The target was the HTH-type transcriptional regulator PuuR from Escherichia coli.

Target sequence: MSDEGLAPGKRLSEIRQQQGLSQRRAAELSGLTHSAISTIEQDKVSPAISTLQKLLKVYGLSLSEFFSEPEKPDEPQVVINQDDLIEMGSQGVSMKLVHNGNPNRTLAMIFETYQPGTTTGERIKHQGEEIGTVLEGEIVLTINGQDYHLVAGQSYAINTGIPHSFSNTSAGICRIISAHTPTTF

Starting minibinder: SALFDRTMSAIDDIDIGFEKRVRASDDIPLKEKVLILARGQQLFRRLNRALYKLEATTDGDERRDALAAMAAARADIAALSVDAFANQ

In silico complex, binder last:
Amino acid sequence: MSDEGLAPGKRLSEIRQQQGLSQRRAAELSGLTHSAISTIEQDKVSPAISTLQKLLKVYGLSLSEFFSEPEKPDEPQVVINQDDLIEMGSQGVSMKLVHNGNPNRTLAMIFETYQPGTTTGERIKHQGEEIGTVLEGEIVLTINGQDYHLVAGQSYAINTGIPHSFSNTSAGICRIISAHTPTTF
Amino acid sequence: SALFDRTMSAIDDIDIGFEKRVRASDDIPLKEKVLILARGQQLFRRLNRALYKLEATTDGDERRDALAAMAAARADIAALSVDAFANQ
């Protein structure tokens, strides 16, 4: 039985707009339909908890944050939980981006996990810097055709405007934490 | 308003198309795709926030600021697209 005193639709709409999302884009990112977003925001249905969680994840909120005292979504998060990281990698290379929605950030941080035999590929056009540390396993960093073999505990600092790539040629997983600047092109 | 709805729909088309093109590219390394998509999401959300402000206010100064923010975000999106696909 739905709680008639809990009518979150207006708050969800306000949060979505403060996040700069159309209903269509929110639906695509959450895996819901545009119609589902619309009916939820109009309070015509009470969404299942799992449906609400999908939507709040796109907005960067937990259930507890959503149901607690109202907070302004444009205030910067200080603590970013591992479950809030956005997976942006593919097939064998996980790339979880650390962000808090601040559009003026000049640094990006990525938690990287490389399955055995995987690689990032190579590009030479983008000016910038990357530093990182191998947390587990090993990786081959190729810079301008020259290979550097790194193991857990070692760090690197590279000019990303020079051709470079990362390859896990080992039999185990490799985990890296890396920081990048600029985040703009 | 009808203008607002058409504008939002056009922005959505560009946003979704940009994401698909980046993900489908064979010329962009995976790490770079991640950074480009993250920046793209920030810029499109910034553009939409400004559009929401423009629709919600009648104050002249606030409208001028929203229009300037939209123009800046649009310019940054264009620059991101040029940089992302410069090798094509």

The structures and binding effects described here were all computed, and none was measured.

## Round 1: Positions 49 and 52

Arg49Gln with Tyr52Asn drew a flag for a predicted loss of affinity. On the binder's second helix, Arg49 had rested against target Gln18 and Gln19, while Tyr52 hydrogen-bonded to target Arg16 and the Leu21 backbone. The shorter amides may have lacked the reach, though no reliable pose emerged to check. The starting design remained the running best.

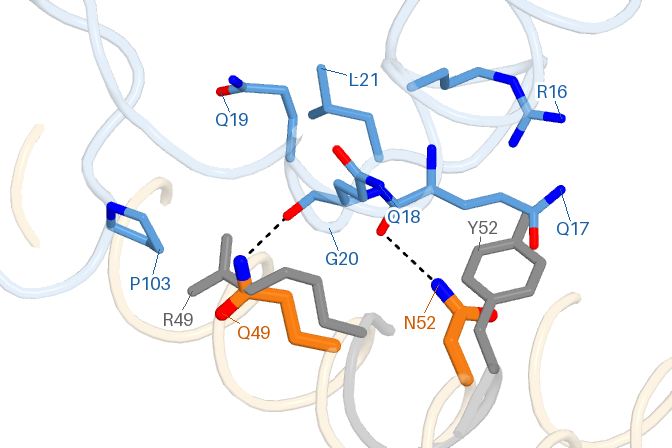
Arg49Gln and Tyr52Asn, with old side chains in gray, new ones in orange, and target residues including Arg16 and Gln19 in blue. In every panel, a dashed line is a polar contact in that particular model; the discussion ignores those that don't recur across predictions.

## Round 2: Positions 45 and 83

The computed binding call for Arg45Gln with Asp83Ile was little change. Gln45 kept much of the arginine's footing on target Gly20 and Leu21 and bonded to the Gln19 backbone. On the third helix, Ile83 settled against target Phe185, which the aspartate had only grazed. Neither change was kept.

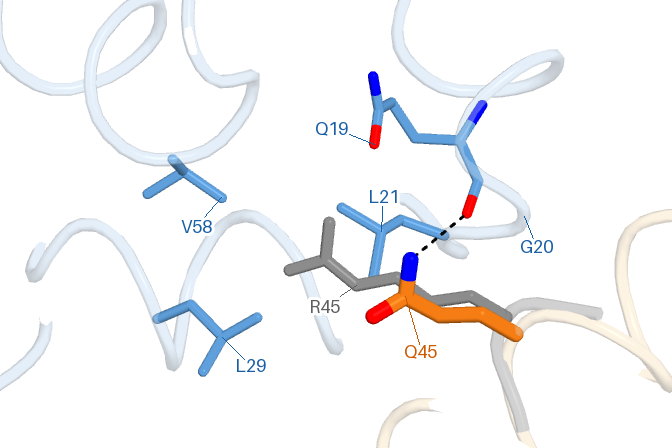
Arg45Gln beside target Gln19, Gly20 and Leu21.

## Round 3: Positions 13, 49 and 84

As I read it, Asp13Tyr, Arg49Thr and Ala84Asp together were a large loss for predicted binding. The binder could no longer be placed with confidence. Losing the first helix's salt bridge from Asp13 to target Arg24 could have mattered, as could shortening Arg49; Ala84 had no steady partner.

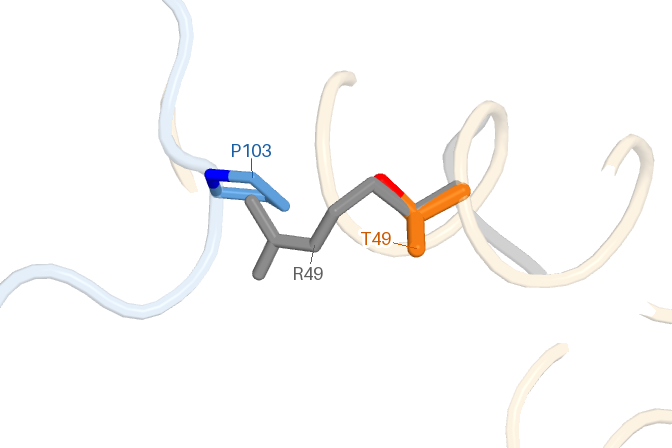
Arg49Thr with target Pro103, the old binder overlaid on the new pose.

## Round 4: Positions 32, 35 and 37

What Glu32Arg, Leu35Phe and Leu37Arg did, basically, was reduce predicted binding. Early in the second helix, Glu32 had paired with target Arg123, Leu35 had nestled against target Ile110, His180 and Phe185, and Leu37 against Met88. Charge repulsion or crowding seemed plausible, but the new pose was too uncertain to tell.

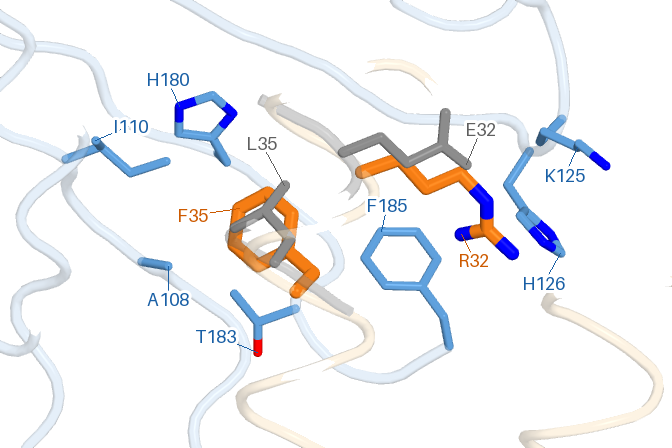
Leu35Phe and Glu32Arg near target His126, His180 and Phe185.

## Round 5: Positions 38 and 83

Per the model, Ala38Asp with Asp83Tyr enhanced recognition of the target. Where alanine had met only target Leu97, Asp38 also reached Met88, hydrogen-bonded to His99 and formed a salt bridge with Arg105. Tyr83 laid its ring against target His126 and Phe185 and hydrogen-bonded to the histidine, a natural fit for a polar aromatic. Either change could have supplied the gain, and both entered the running best.

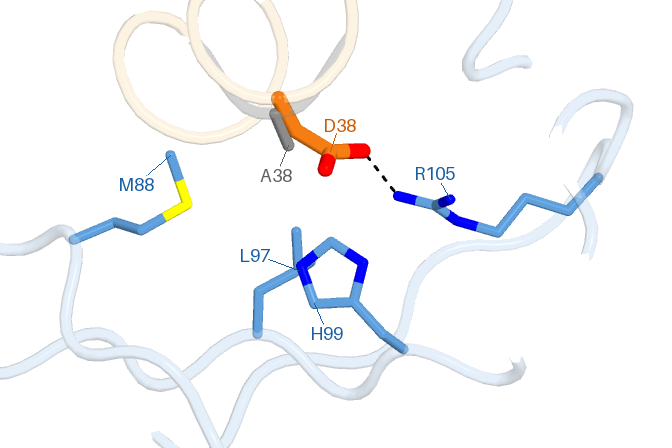
Ala38Asp among target Met88, Leu97, His99 and Arg105.

## Round 6: Positions 19 and 27

Glu19Asp with Asp27Arg was flagged as roughly neutral for predicted affinity. The shorter acid at binder position 19 still reached target Arg25. In the loop after the first helix, Arg27 gave up the aspartate's salt bridge and backbone hydrogen bond to target Arg123, with no evident net cost. The running best stood.

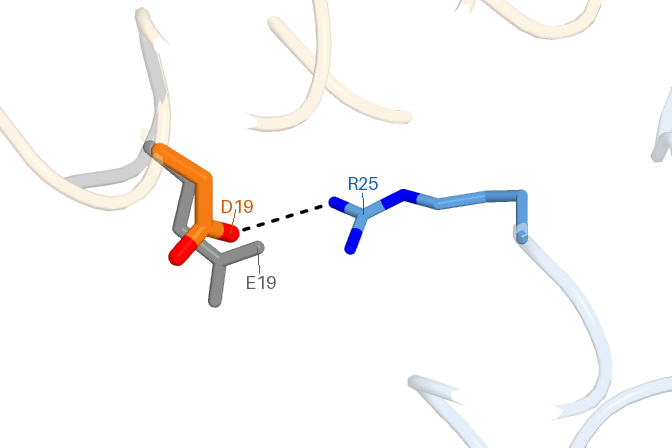
Glu19Asp opposite target Arg25.

## Round 7: Positions 19 and 38

For Glu19Asp with Asp38Gln, the predicted binding call was essentially no change. The bridge to target Arg25 survived again, while Gln38 retained only the contact with target Leu97. That suggested Asp38's polar links to target His99 and Arg105 were dispensable. Neither change was carried forward.

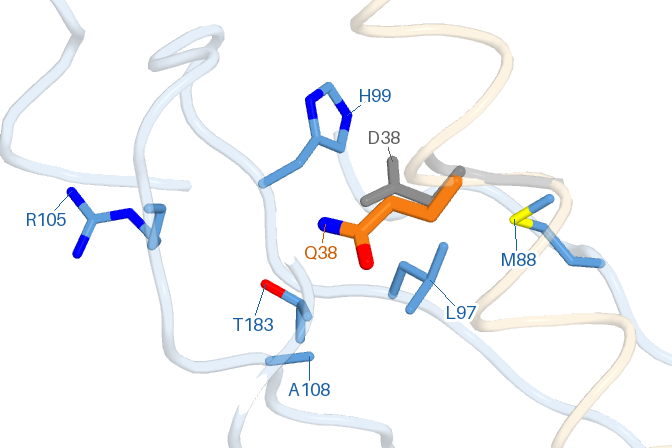
Asp38Gln with target Leu97, His99 and Arg105.

## Round 8: Positions 45 and 46

The way I saw it, Arg45Thr with Arg46Tyr was a loss for modelled binding. Tyr46 gained hydrogen bonds to target Asn104 and the Pro103 backbone, but Thr45 only brushed Gln19 and Gly20, where the arginine had been well seated. Since glutamine had been tolerated there, I suspected position 45 needed length more than charge.

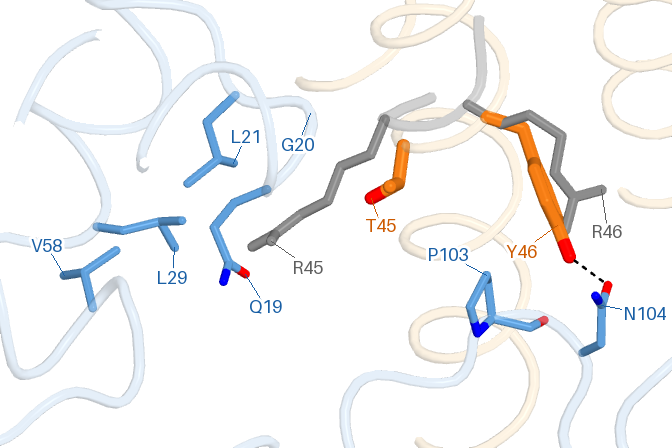
Arg45Thr and Arg46Tyr with target Gln19, Gly20, Pro103 and Asn104.

## Round 9: Positions 12 and 19

Basically, Asp12His with Glu19Tyr lowered predicted binding. Asp12 had hydrogen-bonded to target Ser22 and leaned on Arg24, and Glu19 had paired with target Arg25. No trustworthy pose remained, but removing acids from the first helix probably spoiled its match to this positively charged patch.

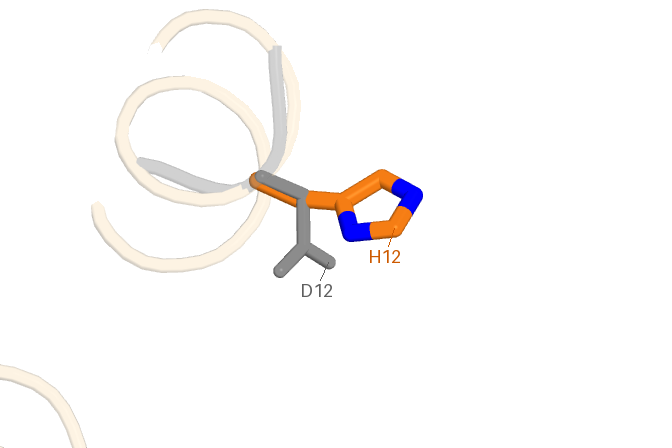
Asp12His, with the old binder overlaid on the new pose and no target residue close enough to draw.

## Round 10: Positions 27, 74 and 86

Per the model, Asp27Arg, Arg74Ala and Ala86Phe together probably impaired recognition. Position 27 again let go of target Arg123, position 74 had no steady partner either way, and Phe86 merely skimmed target Lys125. Binder Asp38 also lost its hold on target Met88 and His99. No single cause stood out, and the set was dropped.

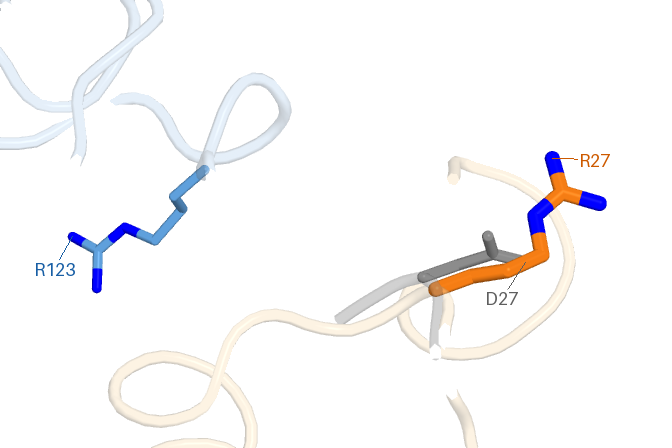
Asp27Arg beside target Arg123.

## Round 11: Positions 30, 32 and 52

The flag on Leu30Glu, Glu32Gln and Tyr52Phe was a predicted affinity loss. Glu30 lost the leucine's nonpolar contacts with target Val93 and Met95, while Gln32 found hydrogen bonds to target Thr160 and the His126 backbone. Phe52 still lay against the target but, lacking the hydroxyl, no longer bonded to Arg16 or the Leu21 backbone. That may have contributed, though it was not tested alone.

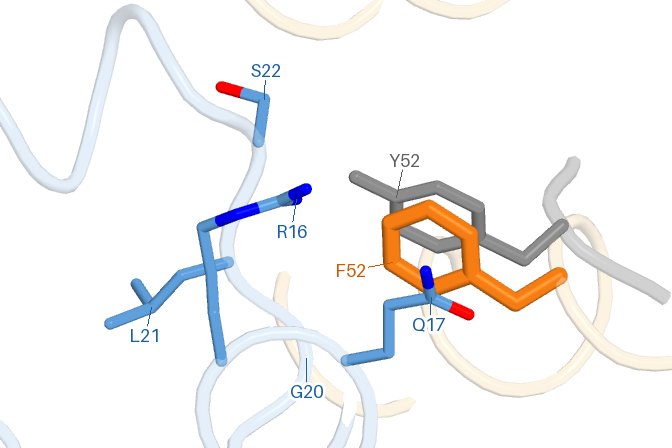
Tyr52Phe with target Arg16, Gln17, Gly20 and Leu21.

## Round 12: Positions 27 and 50

The computed binding call for Asp27Arg with Ala50Gly was a gain. Arg27 only grazed target Glu122 and Arg123, and position 50, in the second helix, had no steady contact before or after, so the changed residues' contacts did not explain it. A subtle resettling may have helped: binder Ile36 met target Phe185, and binder Arg39 bonded to the target's Thr184 backbone. Both changes joined the running best.

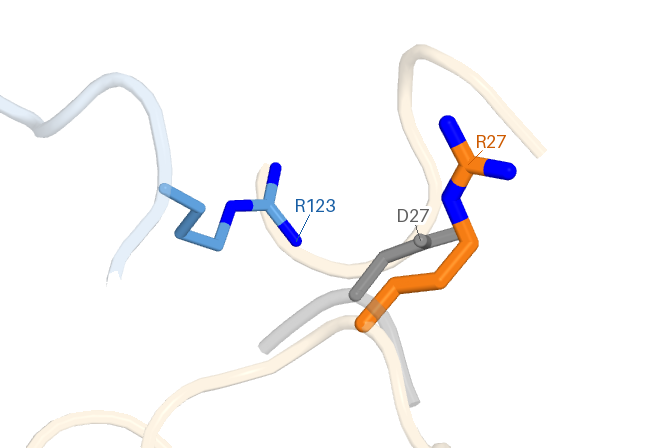
Asp27Arg shown with target Arg123.

## Round 13: Positions 31, 35 and 84

To my eye, Lys31Tyr, Leu35Phe and Ala84Gln amounted to a large loss for predicted binding. Lys31 had run alongside target Met95 and Phe166, formed salt bridges with Glu112 and Glu130, and hydrogen-bonded to Tyr156. Tyrosine cannot supply that charge, and Phe35 may have added crowding; Ala84 had hardly engaged. Without a dependable pose, the lysine was only my leading suspect.

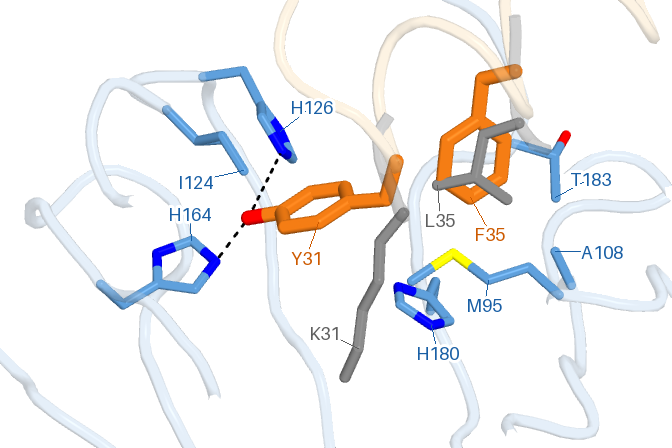
Lys31Tyr and Leu35Phe near target Met95, His126 and His180.

## Round 14: Positions 56 and 86

What Ala56Gly with Ala86Gly did, in short, was weaken predicted binding. Neither position contacted the target steadily, before or after. Glycine might have loosened the second helix or the binder's tail, but the scattered contact shifts elsewhere offered no clear explanation.

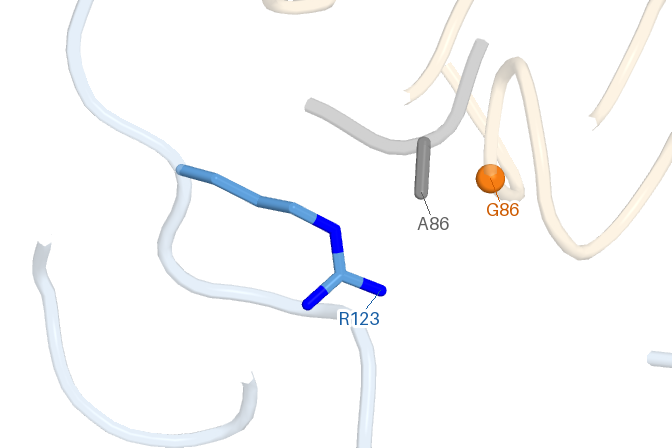
Ala86Gly with target Arg123.

## Round 15: Positions 37, 71 and 74

According to the model, Leu37Ile, Ala71Arg and Arg74Ala together improved recognition. Ile37 sat against target Met88 as the leucine had, preserving a hydrophobic pairing, and positions 71 and 74 on the third helix had no steady target partners. The contacts did not account for the gain, but all three changes passed into the running best.

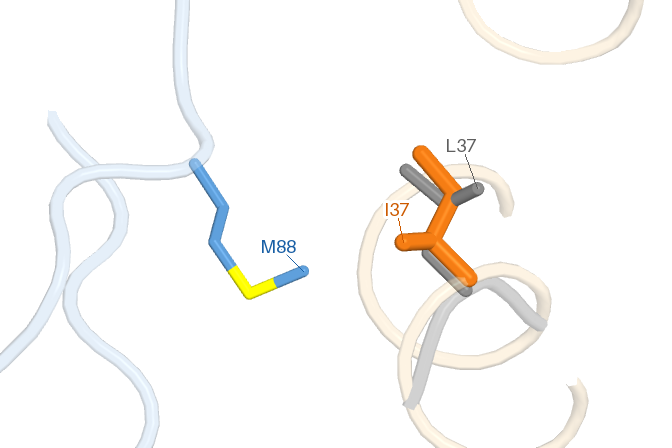
Leu37Ile against target Met88.

## Round 16: Positions 30 and 38

Leu30Glu with Asp38Leu was flagged as making little difference to predicted affinity. Asp38 by then touched only target Leu97, and leucine did likewise. Glu30 kept just glancing contact with target Val93 and Met95, suggesting that Leu30's packing was either inessential or compensated for. The running best was unchanged.

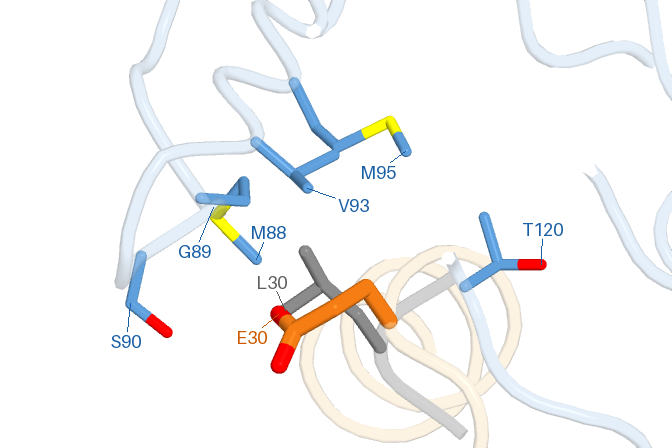
Leu30Glu near target Gly89, Val93 and Met95.

## Round 17: Positions 12, 42 and 45

The predicted binding call for Asp12Trp, Gln42Ser and Arg45Tyr was a large loss. The binder shifted: Trp12 left target Ser22 for a surface around Pro47, Tyr45 moved to target Phe67 through Glu69, and Ser42 bonded to the target's Pro103 backbone. Binder Asp13 lost its bridge to target Arg24. The bulky aromatics perhaps fitted the original site poorly, and their new contacts did not make up for it.

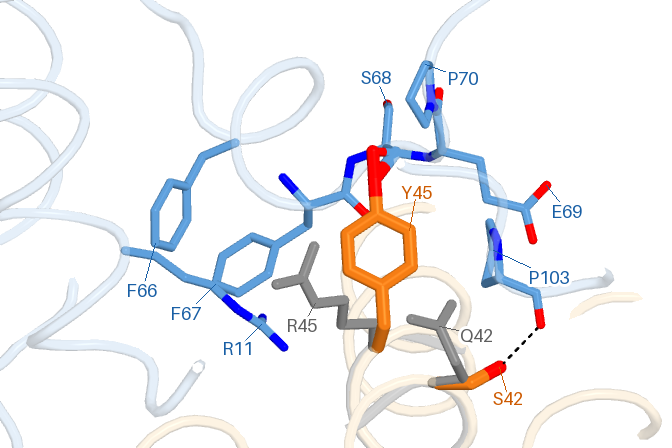
Arg45Tyr and Gln42Ser with target Phe67, Ser68, Glu69 and Pro103, the old binder overlaid on the new pose.

## Round 18: Positions 12 and 80

As I saw it, Asp12His with Leu80Trp was a heavy loss for modelled binding. It removed the acid beside target Ser22 and Arg24 and enlarged a third-helix residue that had rested on target Phe185. No convincing pose resulted. Every variant replacing Asp12 had fared poorly, although always in company with other changes.

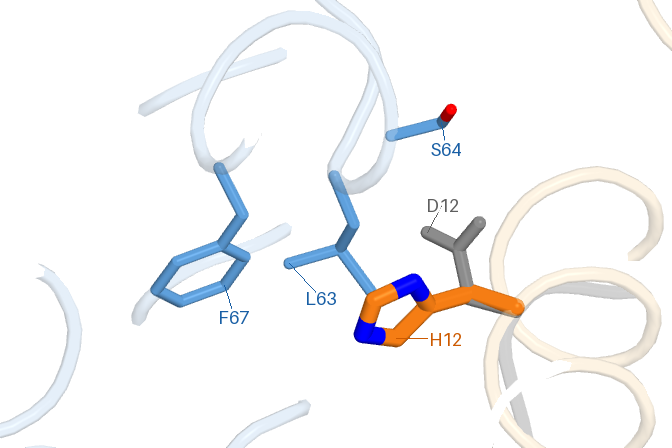
Asp12His with target Leu63, Ser64 and Phe67, the old binder overlaid on the new pose.

## Round 19: Positions 16 and 34

What Ile16Pro with Val34Leu did, basically, was cut predicted binding sharply. Ile16 had lain against target Arg25 and Glu28, and Val34 against target Met88 and Met95. Proline likely disrupted the first helix, and leucine may have crowded the methionines, but the binder's placement was too uncertain to say. Neither was kept.

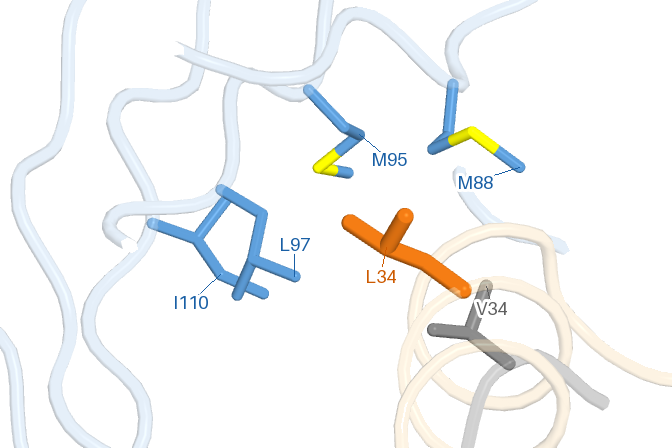
Val34Leu among target Met88, Met95, Leu97 and Ile110.

## The final design

The overall best came from round 15 and carried Asp27Arg, Leu37Ile, Ala38Asp, Ala50Gly, Ala71Arg, Arg74Ala and Asp83Tyr. Its predicted binding was far better than the starting design's, with moderate confidence in the modelled interface.

Final sequence: SALFDRTMSAIDDIDIGFEKRVRASDRIPLKEKVLIIDRGQQLFRRLNRGLYKLEATTDGDERRDALAAMRAAAADIAALSVYAFANQ

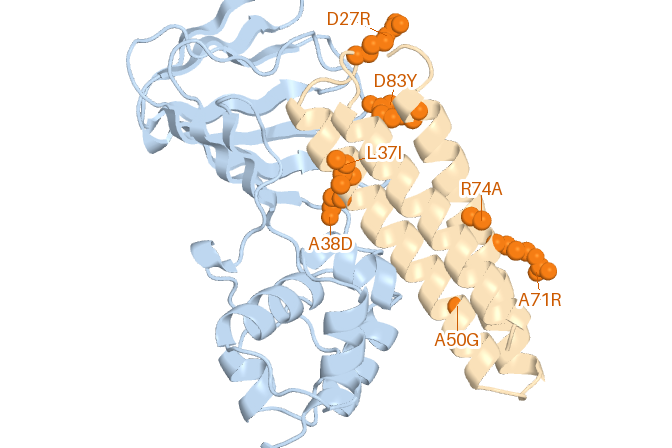
The final complex, with the target in pale blue, the binder in pale orange and side chains that differ from the start as orange spheres.

## What PuuR wants from a binder

Because the changes always came in groups, preferences at single positions are inferences. The predictions favored an acidic first helix, with Asp12, Asp13, Asp15 and either acid at position 19 facing target Ser22, Arg24 and Arg25, and Ile16 alongside.

On the second helix, they favored Lys31 paired with target Glu112 and Glu130, followed by aliphatic residues at 34 through 37 against target Met88, Met95 and Phe185. Farther along, a long polar side chain at 45, arginine at 49 and tyrosine at 52 suited the target stretch from Arg16 to Leu21. From the third helix, Leu80 and Tyr83 covered target Phe185, with the tyrosine also reaching His126. Binder positions 27 and 38 appeared permissive.

The predictions argued against stripping the first helix of its acids or putting proline in it, against aromatics at 12, 31, 35, 45 or 80, and against short side chains at 45, 49 or 52.